User: The target is a DUF5615 family PIN-like protein from Herpetosiphon.

Target sequence: MKVRYLFDEHVSLRLKEALLRHNRSIEILGVGDHHELVFGSSDREILTFSEQQQYIFVTQDYNTMFTHITEHIAAGFQHCGGLVIRPLTPIGILAAALYEIWYCTDLEDWNSVIEWIPL

Starting binder: DFERLADFLEDEVDRVIRRNRGRVSRRTARTVRRLARKFRRLVDSAEDSGDDLRNRQISSYFRLAFKFLRRLQ

Structure prediction before any mutation:
Amino acid sequence: MKVRYLFDEHVSLRLKEALLRHNRSIEILGVGDHHELVFGSSDREILTFSEQQQYIFVTQDYNTMFTHITEHIAAGFQHCGGLVIRPLTPIGILAAALYEIWYCTDLEDWNSVIEWIPL
Amino acid sequence: DFERLADFLEDEVDRVIRRNRGRVSRRTARTVRRLARKFRRLVDSAEDSGDDLRNRQISSYFRLAFKFLRRLQ
């Protein structure tokens, strides 16, 4: 299955736009863009949604969300993968990294993986 | 034997990158090398913990490394 991205509510719209400039077919959903994931949804709700709807979760909040993703996976829940944005990374570098992941890999390859981007 | 898989992966990564020098993305080559090193580290730590999560991560990192490697060819 092609990689599909779920962007945390704090992830810049500019990053979404930059990624789509690489390929407009890339599926990107933002928290707040779906009736089941409104702004203010808990991290647990977001992780459950990403697992059930098969998205890789992308977040800027490496302190809190990284811990929650790690705990979710350690508890034995299956997970489609999580990507944490390295601080102070230019948007163009982040978009290129996400494009490379989308181009080179499939969604199933990221099961139980939590990684910083760029890789 | 996971250790032999780590040896194989590292050797294969080096071989493919050398054979495609000048035609491979530096970013993708760096990604593949980092994933191969991550795979080795997970394999080395598995002797201390053989839990289900670690085994899933080992499998995932092996697959990821080969997926990027295939795109270099």
């Amino acid at each position: 299955m092609k990689v599909r991205y779920l962007f945390d509510e704090h992830v810049s719209l500019r990053l979404k736009e930059a990624l789509l400039r690489h390929n407009r077919s890339i599926e990107i959903l933002g928290v707040g863009d779906h009736h089941e994931l409104v702004f203010g949804s808990s991290d647990r709700e977001i992780l459950t949604f990403s697992e059930q709807q098969q998205y890789i979760f992308v977040t800027q909040d490496y302190n809190t969300m990284f811990t929650h993703i790690t705990e979710h996976i350690a508890a034995g829940f299956q997970h489609c993968g999580g990507l944490v944005i390295r601080p102070l990374t230019p948007i163009g570098i982040l978009a290129a990294a996400l494009y490379e992941i989308w181009y080179c890999t499939d969604l199933e390859d990221w099961n139980s993986v939590i990684e910083w981007i760029p890789l | 034997d996971f250790e032999r898989l780590a040896d194989f992966l590292e050797d294969e990564v080096d071989r493919v990158i050398r054979r495609n020098r000048g035609r491979v993305s530096r970013r993708t080559a760096r990604t593949v090398r980092r994933l191969a090193r991550k795979f080795r580290r997970l394999v080395d730590s598995a002797e201390d913990s053989g839990d289900d999560l670690r085994n899933r991560q080992i499998s995932s990192y092996f697959r990821l490394a080969f997926k990027f490697l295939r795109r270099l060819q």

Reply: All structures and binding changes here are computed predictions, not laboratory measurements.

User: Summarise what Arg56→Asp/Arg63→Ala/Phe68→Met in the binder does to binding.

Reply: Predicted binding falls sharply, and no reliable pose emerges. In the starting design, Arg56 hydrogen-bonds to the target's Ser112, Arg63 forms a salt bridge with its Asp109, and Phe68 nestles among its Glu100, Ile101, Cys104, Thr105 and Leu119. Losing positive charge and an aromatic ring could both hurt on this acidic, partly nonpolar surface.

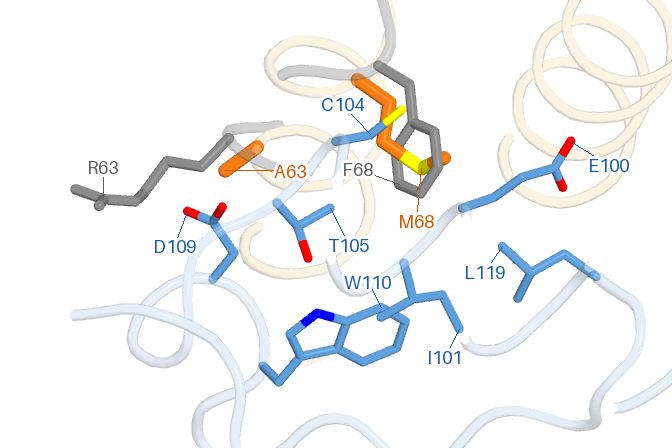
Phe68→Met and Arg63→Ala, with old side chains gray, new ones orange and target residues, including Ile101 and Asp109, blue. Dashes in these pictures mark polar contacts in a single prediction; the text goes by what most predictions agree on, which may be fewer bonds.

User: Would Thr28→Asn/Gln57→Thr/Arg63→Asn bind any differently from the starting design?

Reply: Yes, far more weakly in the prediction, with no dependable placement. The trial alters Thr28, which hydrogen-bonds to the target's Glu100, and Gln57, which bonds to the backbone of its Ser112, and again removes the Arg63 charge. Their separate effects are unknown.

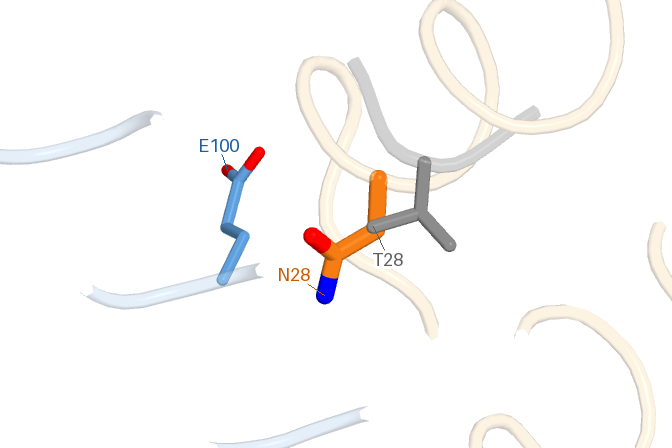
Thr28→Asn beside the target's Glu100.

User: Is Leu53→Tyr/Leu64→Glu good or bad for binding?

Reply: Bad: predicted affinity drops steeply. Leu53 originally touches the target's Ile73, while Leu64 lies against its Thr105, Asp109, Trp110 and Val113. The binder now sits differently, and neither replacement keeps a stable contact. Glutamate plausibly suits neither the nonpolar neighbours nor the charge of Asp109.

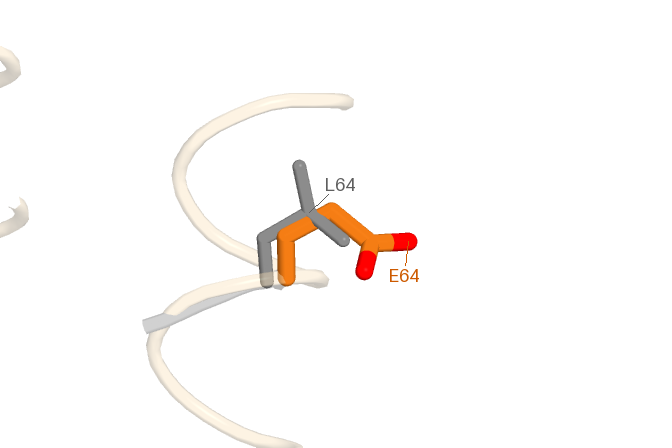
Leu64→Glu, with the old binder overlaid on the new pose and no target residue near enough to draw.

User: Sum up the effect of Ile58→Ala/Ser60→Asn.

Reply: Predicted binding improves, and this design becomes the incumbent. Position 58 has no lasting target contact either way. Ser60 hydrogen-bonds to the backbone of the target's Asn111, whereas Asn60 rests against its Val113. The binder's Arg27 gains contact with the target's Ala96, but Arg56 and Gln57 let go of its Ser112. These mixed changes don't clearly explain the gain.

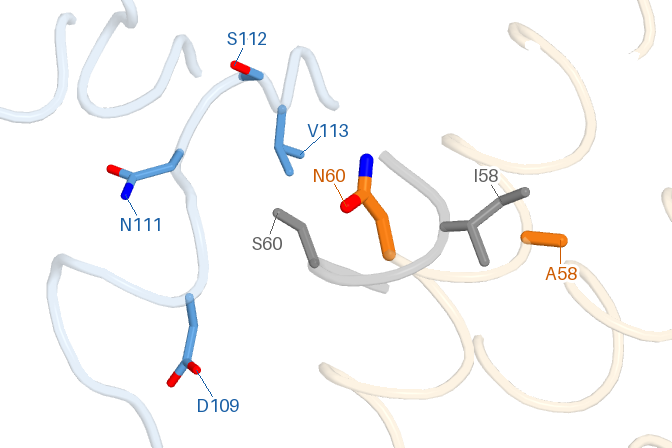
Ser60→Asn and Ile58→Ala, with the target's Asp109, Asn111, Ser112 and Val113.

User: Would Arg27→Glu/Arg63→Trp/Arg71→Leu bind differently from the incumbent?

Reply: Yes, the prediction is weaker. Glu27 loses the arginine's contacts with the target's Ala96 and Glu100, perhaps through repulsion, and the binder's Thr28 and Thr31 lose hydrogen bonds to Glu100. Trp63 only grazes the target's Asp109, whose backbone the arginine bonds to. Leu71 preserves the packing against the target's Tyr103 and Cys104.

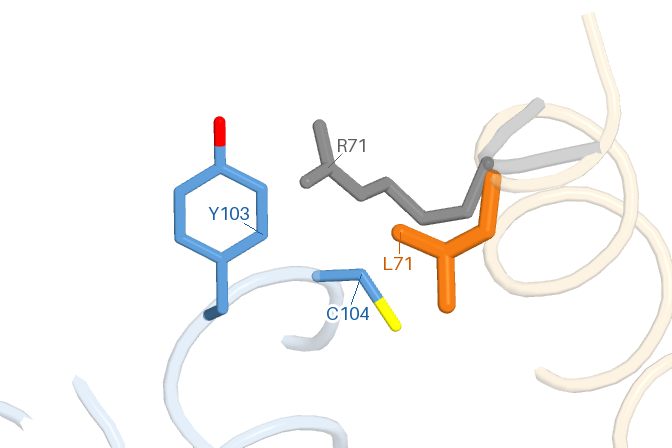
Arg71→Leu by the target's Tyr103 and Cys104, with the old binder overlaid on the new pose.

User: Does Arg63→Tyr/Phe68→Tyr help or hurt?

Reply: It hurts predicted binding badly, leaving no trustworthy pose. Position 63 again loses its charge beside the target's Asp109. Tyr68 adds a hydroxyl to a ring surrounded by the target's Ile101, Cys104, Trp110 and Leu119, where a polar group may be hard to accommodate. Either replacement could be responsible.

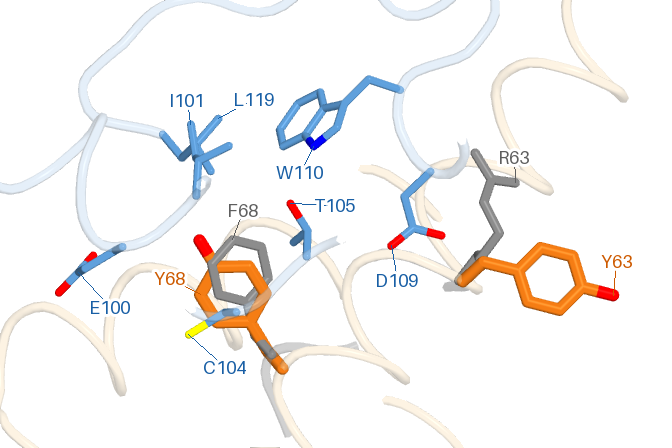
Phe68→Tyr and Arg63→Tyr, with target residues including Ile101, Asp109 and Trp110.

User: What is the binding consequence of Arg34→Lys/Lys67→Gln/Arg71→Glu?

Reply: Greatly reduced predicted binding, with the placement uncertain. In the incumbent, Arg34 hydrogen-bonds to the backbone of the target's Leu119, and Lys67 forms salt bridges with its Asp106 and Asp109. Glutamine cannot make those bridges, and Glu71 brings negative charge toward an already acidic region, so electrostatics is a likely cause.

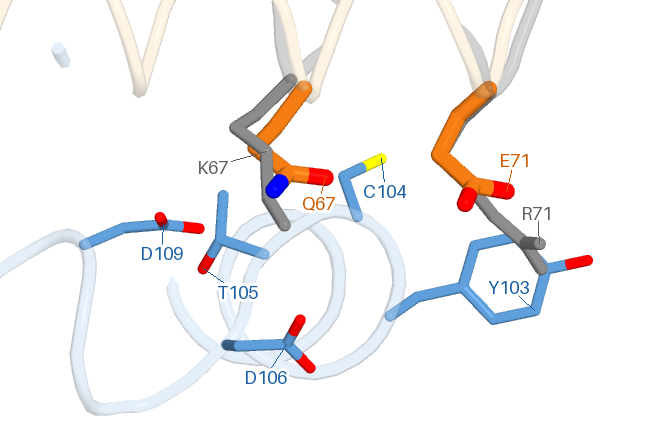
Lys67→Gln and Arg71→Glu, with the target's Tyr103, Cys104, Asp106 and Asp109.

User: Would Arg34→Phe/Phe68→Leu change binding?

Reply: Yes, it is predicted to weaken. Phe34 trades the hydrogen bond to the target's Leu119 for packing against its Glu115. Leu68 still reaches the target's Glu100 and Cys104 but loses Ile101, Thr105, Trp110 and Leu119, and the pose shifts. Leucine seems too small to fill the ring's place.

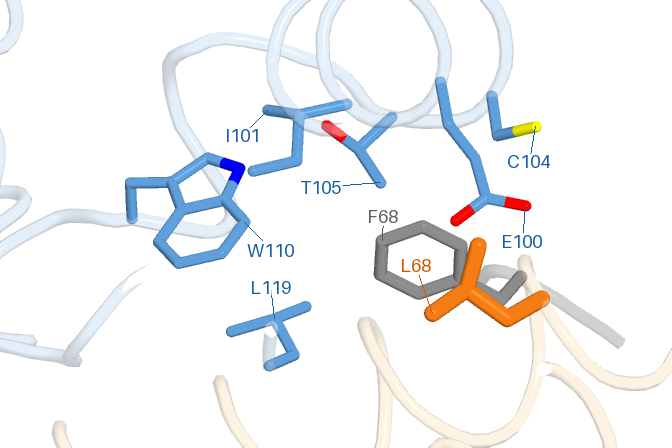
Phe68→Leu among target residues including Glu100, Ile101, Cys104 and Trp110.

User: Is Lys67→Glu/Phe68→Leu a gain or a loss?

Reply: A large predicted loss, and the binder finds no convincing position. Besides giving up the ring, it puts a negative charge where Lys67 pairs with the target's Asp106 and Asp109. Leu68 fares less badly in the previous trial, which suggests that the charge reversal adds harm.

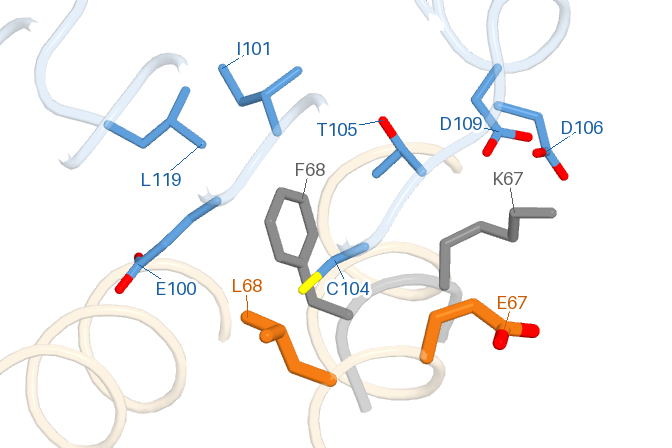
Phe68→Leu and Lys67→Glu, with target residues including Cys104, Asp106 and Asp109.

User: Summarise the effect of Tyr61→Lys/Arg63→Asn.

Reply: Reduced binding is predicted. Tyr61 both hydrogen-bonds to and lies against the target's Glu115, while Lys61 offers a salt bridge instead. Asn63 loses hold of the target's Asp109. The new charge pair apparently cannot make up for what the tyrosine and arginine supply together.

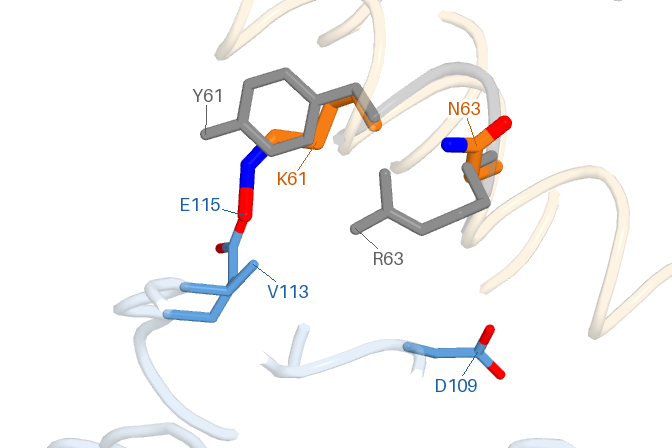
Tyr61→Lys and Arg63→Asn, with the target's Asp109, Val113 and Glu115.

User: Would Thr31→Lys/Arg34→Tyr bind any differently?

Reply: No, predicted binding is essentially the same, so the incumbent stays. Lys31 turns a hydrogen bond with the target's Glu100 into a salt bridge. Tyr34 gives up the arginine's bond to the target's Leu119 to pack and hydrogen-bond at its Glu115. The pose shifts, and the binder's Arg27 and Thr28 lose contacts at Glu100, possibly cancelling the gains.

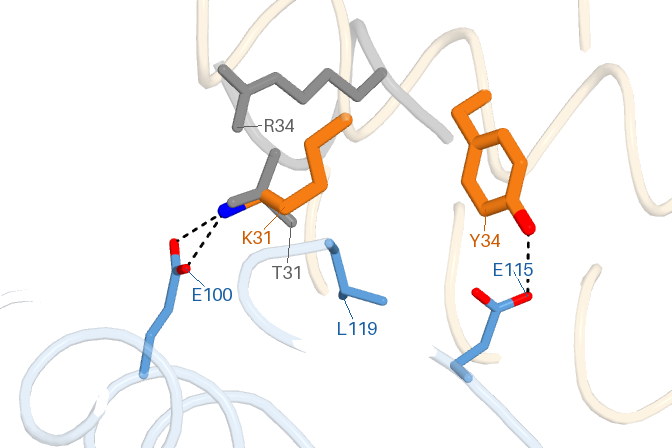
Thr31→Lys and Arg34→Tyr, with the target's Glu100, Glu115 and Leu119.

User: Is Thr31→Leu/Asn60→Val/Arg71→Val good or bad for binding?

Reply: Very bad in the prediction, which settles on no credible pose. Leucine cannot reproduce the hydrogen bond from Thr31 to the target's Glu100. Val60 removes an amide beside its Val113, and Val71 may be too short to reach its Tyr103 and Cys104. The trial cannot separate these effects.

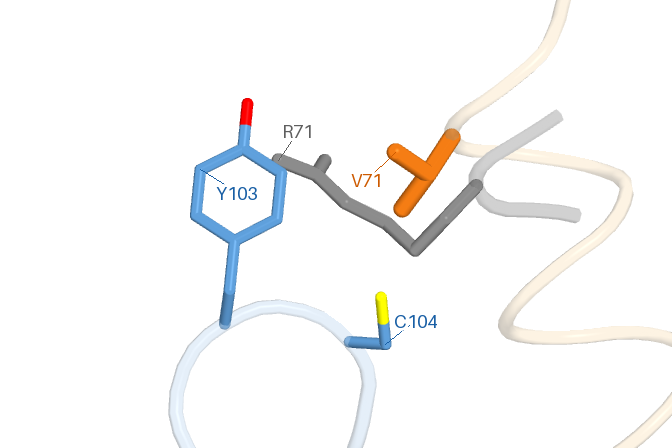
Arg71→Val beside the target's Tyr103 and Cys104.

User: Sum up what Arg34→Tyr/Gln57→Ile/Leu64→Ile does.

Reply: Predicted binding strengthens, making this the new incumbent. Tyr34 hydrogen-bonds to the target's Glu115 and packs against both that residue and its Leu119. Ile57 rests on the target's Ser112, which Gln57 had left, and Ile64 keeps the leucine's contacts with its Asp109 and Trp110. The binder's Asn60 now bonds to the backbone of the target's Asp109 and Asn111. A closer fit along this loop may help, but no replacement can take sole credit.

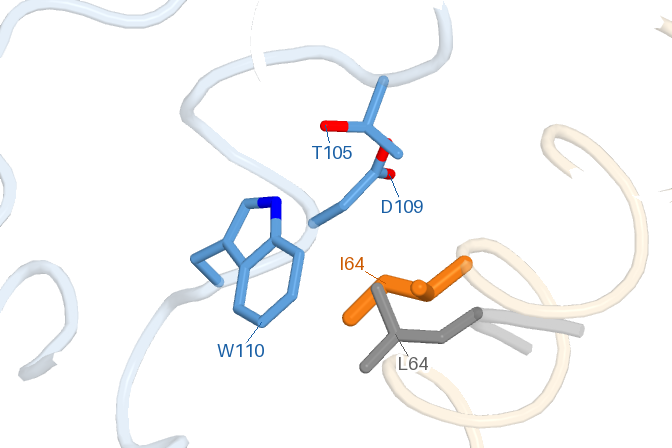
Leu64→Ile, with the target's Thr105, Asp109 and Trp110.

User: Would Arg27→Trp/Tyr34→Arg bind differently from that incumbent?

Reply: Yes, more weakly by prediction. Trp27 exchanges a salt bridge with the target's Glu100 for packing against its Ala97, Glu100 and Pro118. Arg34 loses the tyrosine's hold on the target's Glu115 and comes near its Arg86, where like charges may repel.

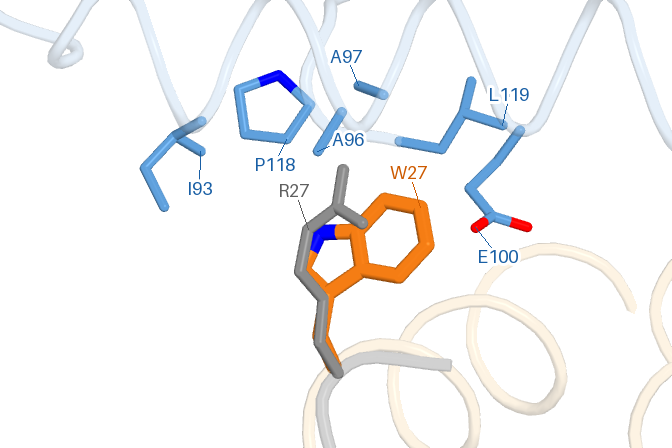
Arg27→Trp, with target residues including Ala97, Glu100 and Pro118.

User: Does Asn60→Ser/Tyr61→Phe/Phe68→Leu help or hurt?

Reply: It hurts, with a large fall in predicted affinity. Ser60 loses the backbone hydrogen bonds to the target's Asp109 and Asn111. Phe61, lacking the hydroxyl, hardly meets its Glu115. Leu68 again keeps only the target's Glu100 and Cys104. Each replacement thins the interface, and the losses probably add up.

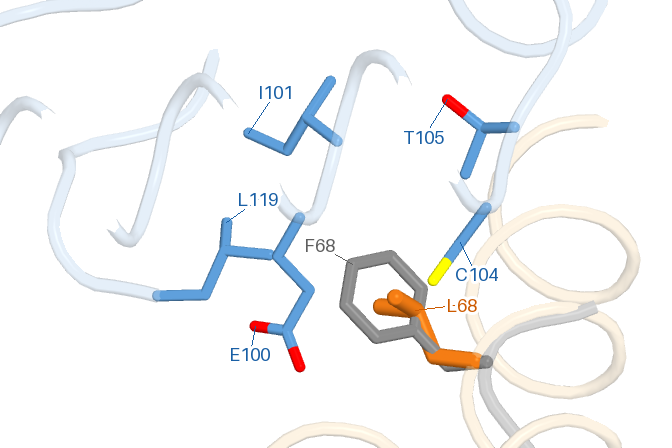
Phe68→Leu, with the target's Glu100, Ile101, Cys104, Thr105 and Leu119.

User: What is the consequence of Arg26→Pro/Arg27→Trp?

Reply: Predicted binding is about unchanged, and the incumbent stands. Neither new residue holds a target contact. The binder's Arg71 takes over the salt bridge from Arg27 to the target's Glu100. Since Trp27 is tolerated here, its earlier setback more likely reflects losing Tyr34, although Pro26 muddies the comparison.

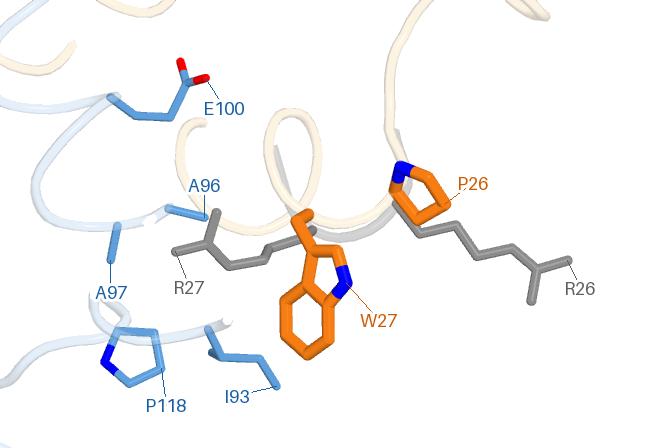
Arg27→Trp and Arg26→Pro, with target residues including Ala97, Glu100 and Pro118.

User: Would Arg19→Glu/Arg41→Glu/Phe66→Lys make any difference?

Reply: No, essentially none is predicted, so these are not kept. None of these positions engages the target before or after, which probably explains why even charge reversals are tolerated.

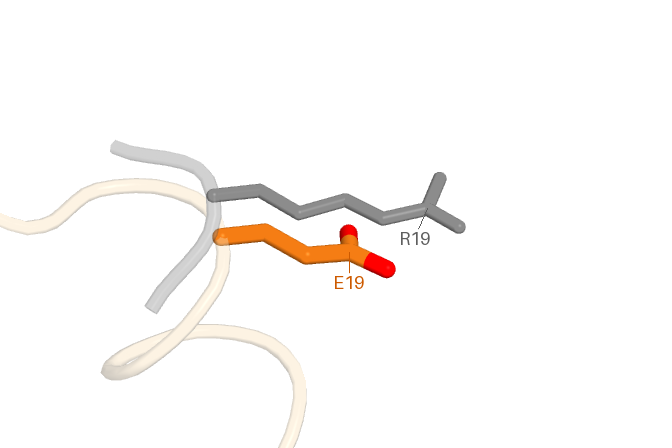
Arg19→Glu, with no target residue close enough to draw.

User: Which design is best overall?

Reply: The one carrying Arg34→Tyr/Gln57→Ile/Ile58→Ala/Ser60→Asn/Leu64→Ile. It is predicted to bind far better than the starting design, with a confidently modelled interface.

Final binder: DFERLADFLEDEVDRVIRRNRGRVSRRTARTVRYLARKFRRLVDSAEDSGDDLRNRIASNYFRIAFKFLRRLQ

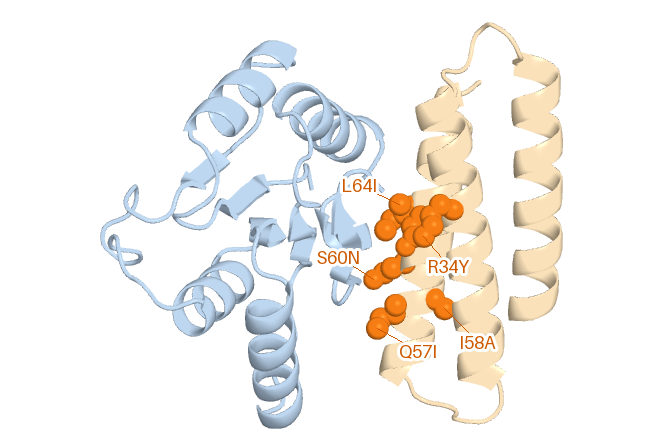
The whole final complex, with the target pale blue, the binder pale orange and side chains that differ from the start as orange spheres.

User: What does this target want from a binder?

Reply: The predictions favor a nonpolar core edged with positive charges and hydrogen-bonding groups, carried on the binder's second and third helices. Because the replacements come in groups, each preference is an inference.

At the core, they favor the binder's Phe68 against the target's Ile101, Cys104 and Leu119, and an aliphatic residue such as Ile64 by its Trp110. At the edge, the binder's Arg63 and Lys67 pair with the target's Asp109, Lys67 also reaches its Asp106, and the long Arg71 lies along its Tyr103 and Cys104. The binder's Tyr34 and Tyr61 each offer the target's Glu115 a ring and a hydroxyl. The binder's Asn60 bonds to the target's loop backbone, while Ile57 covers its Ser112.

Binder positions 19, 26, 27, 41 and 66 look more forgiving, though an acid at 27 is doubtful. The predictions argue against acids at 64, 67 or 71, removing the charge at 63 or 67, giving up either tyrosine, and exchanging Phe68 for a smaller or more polar side chain.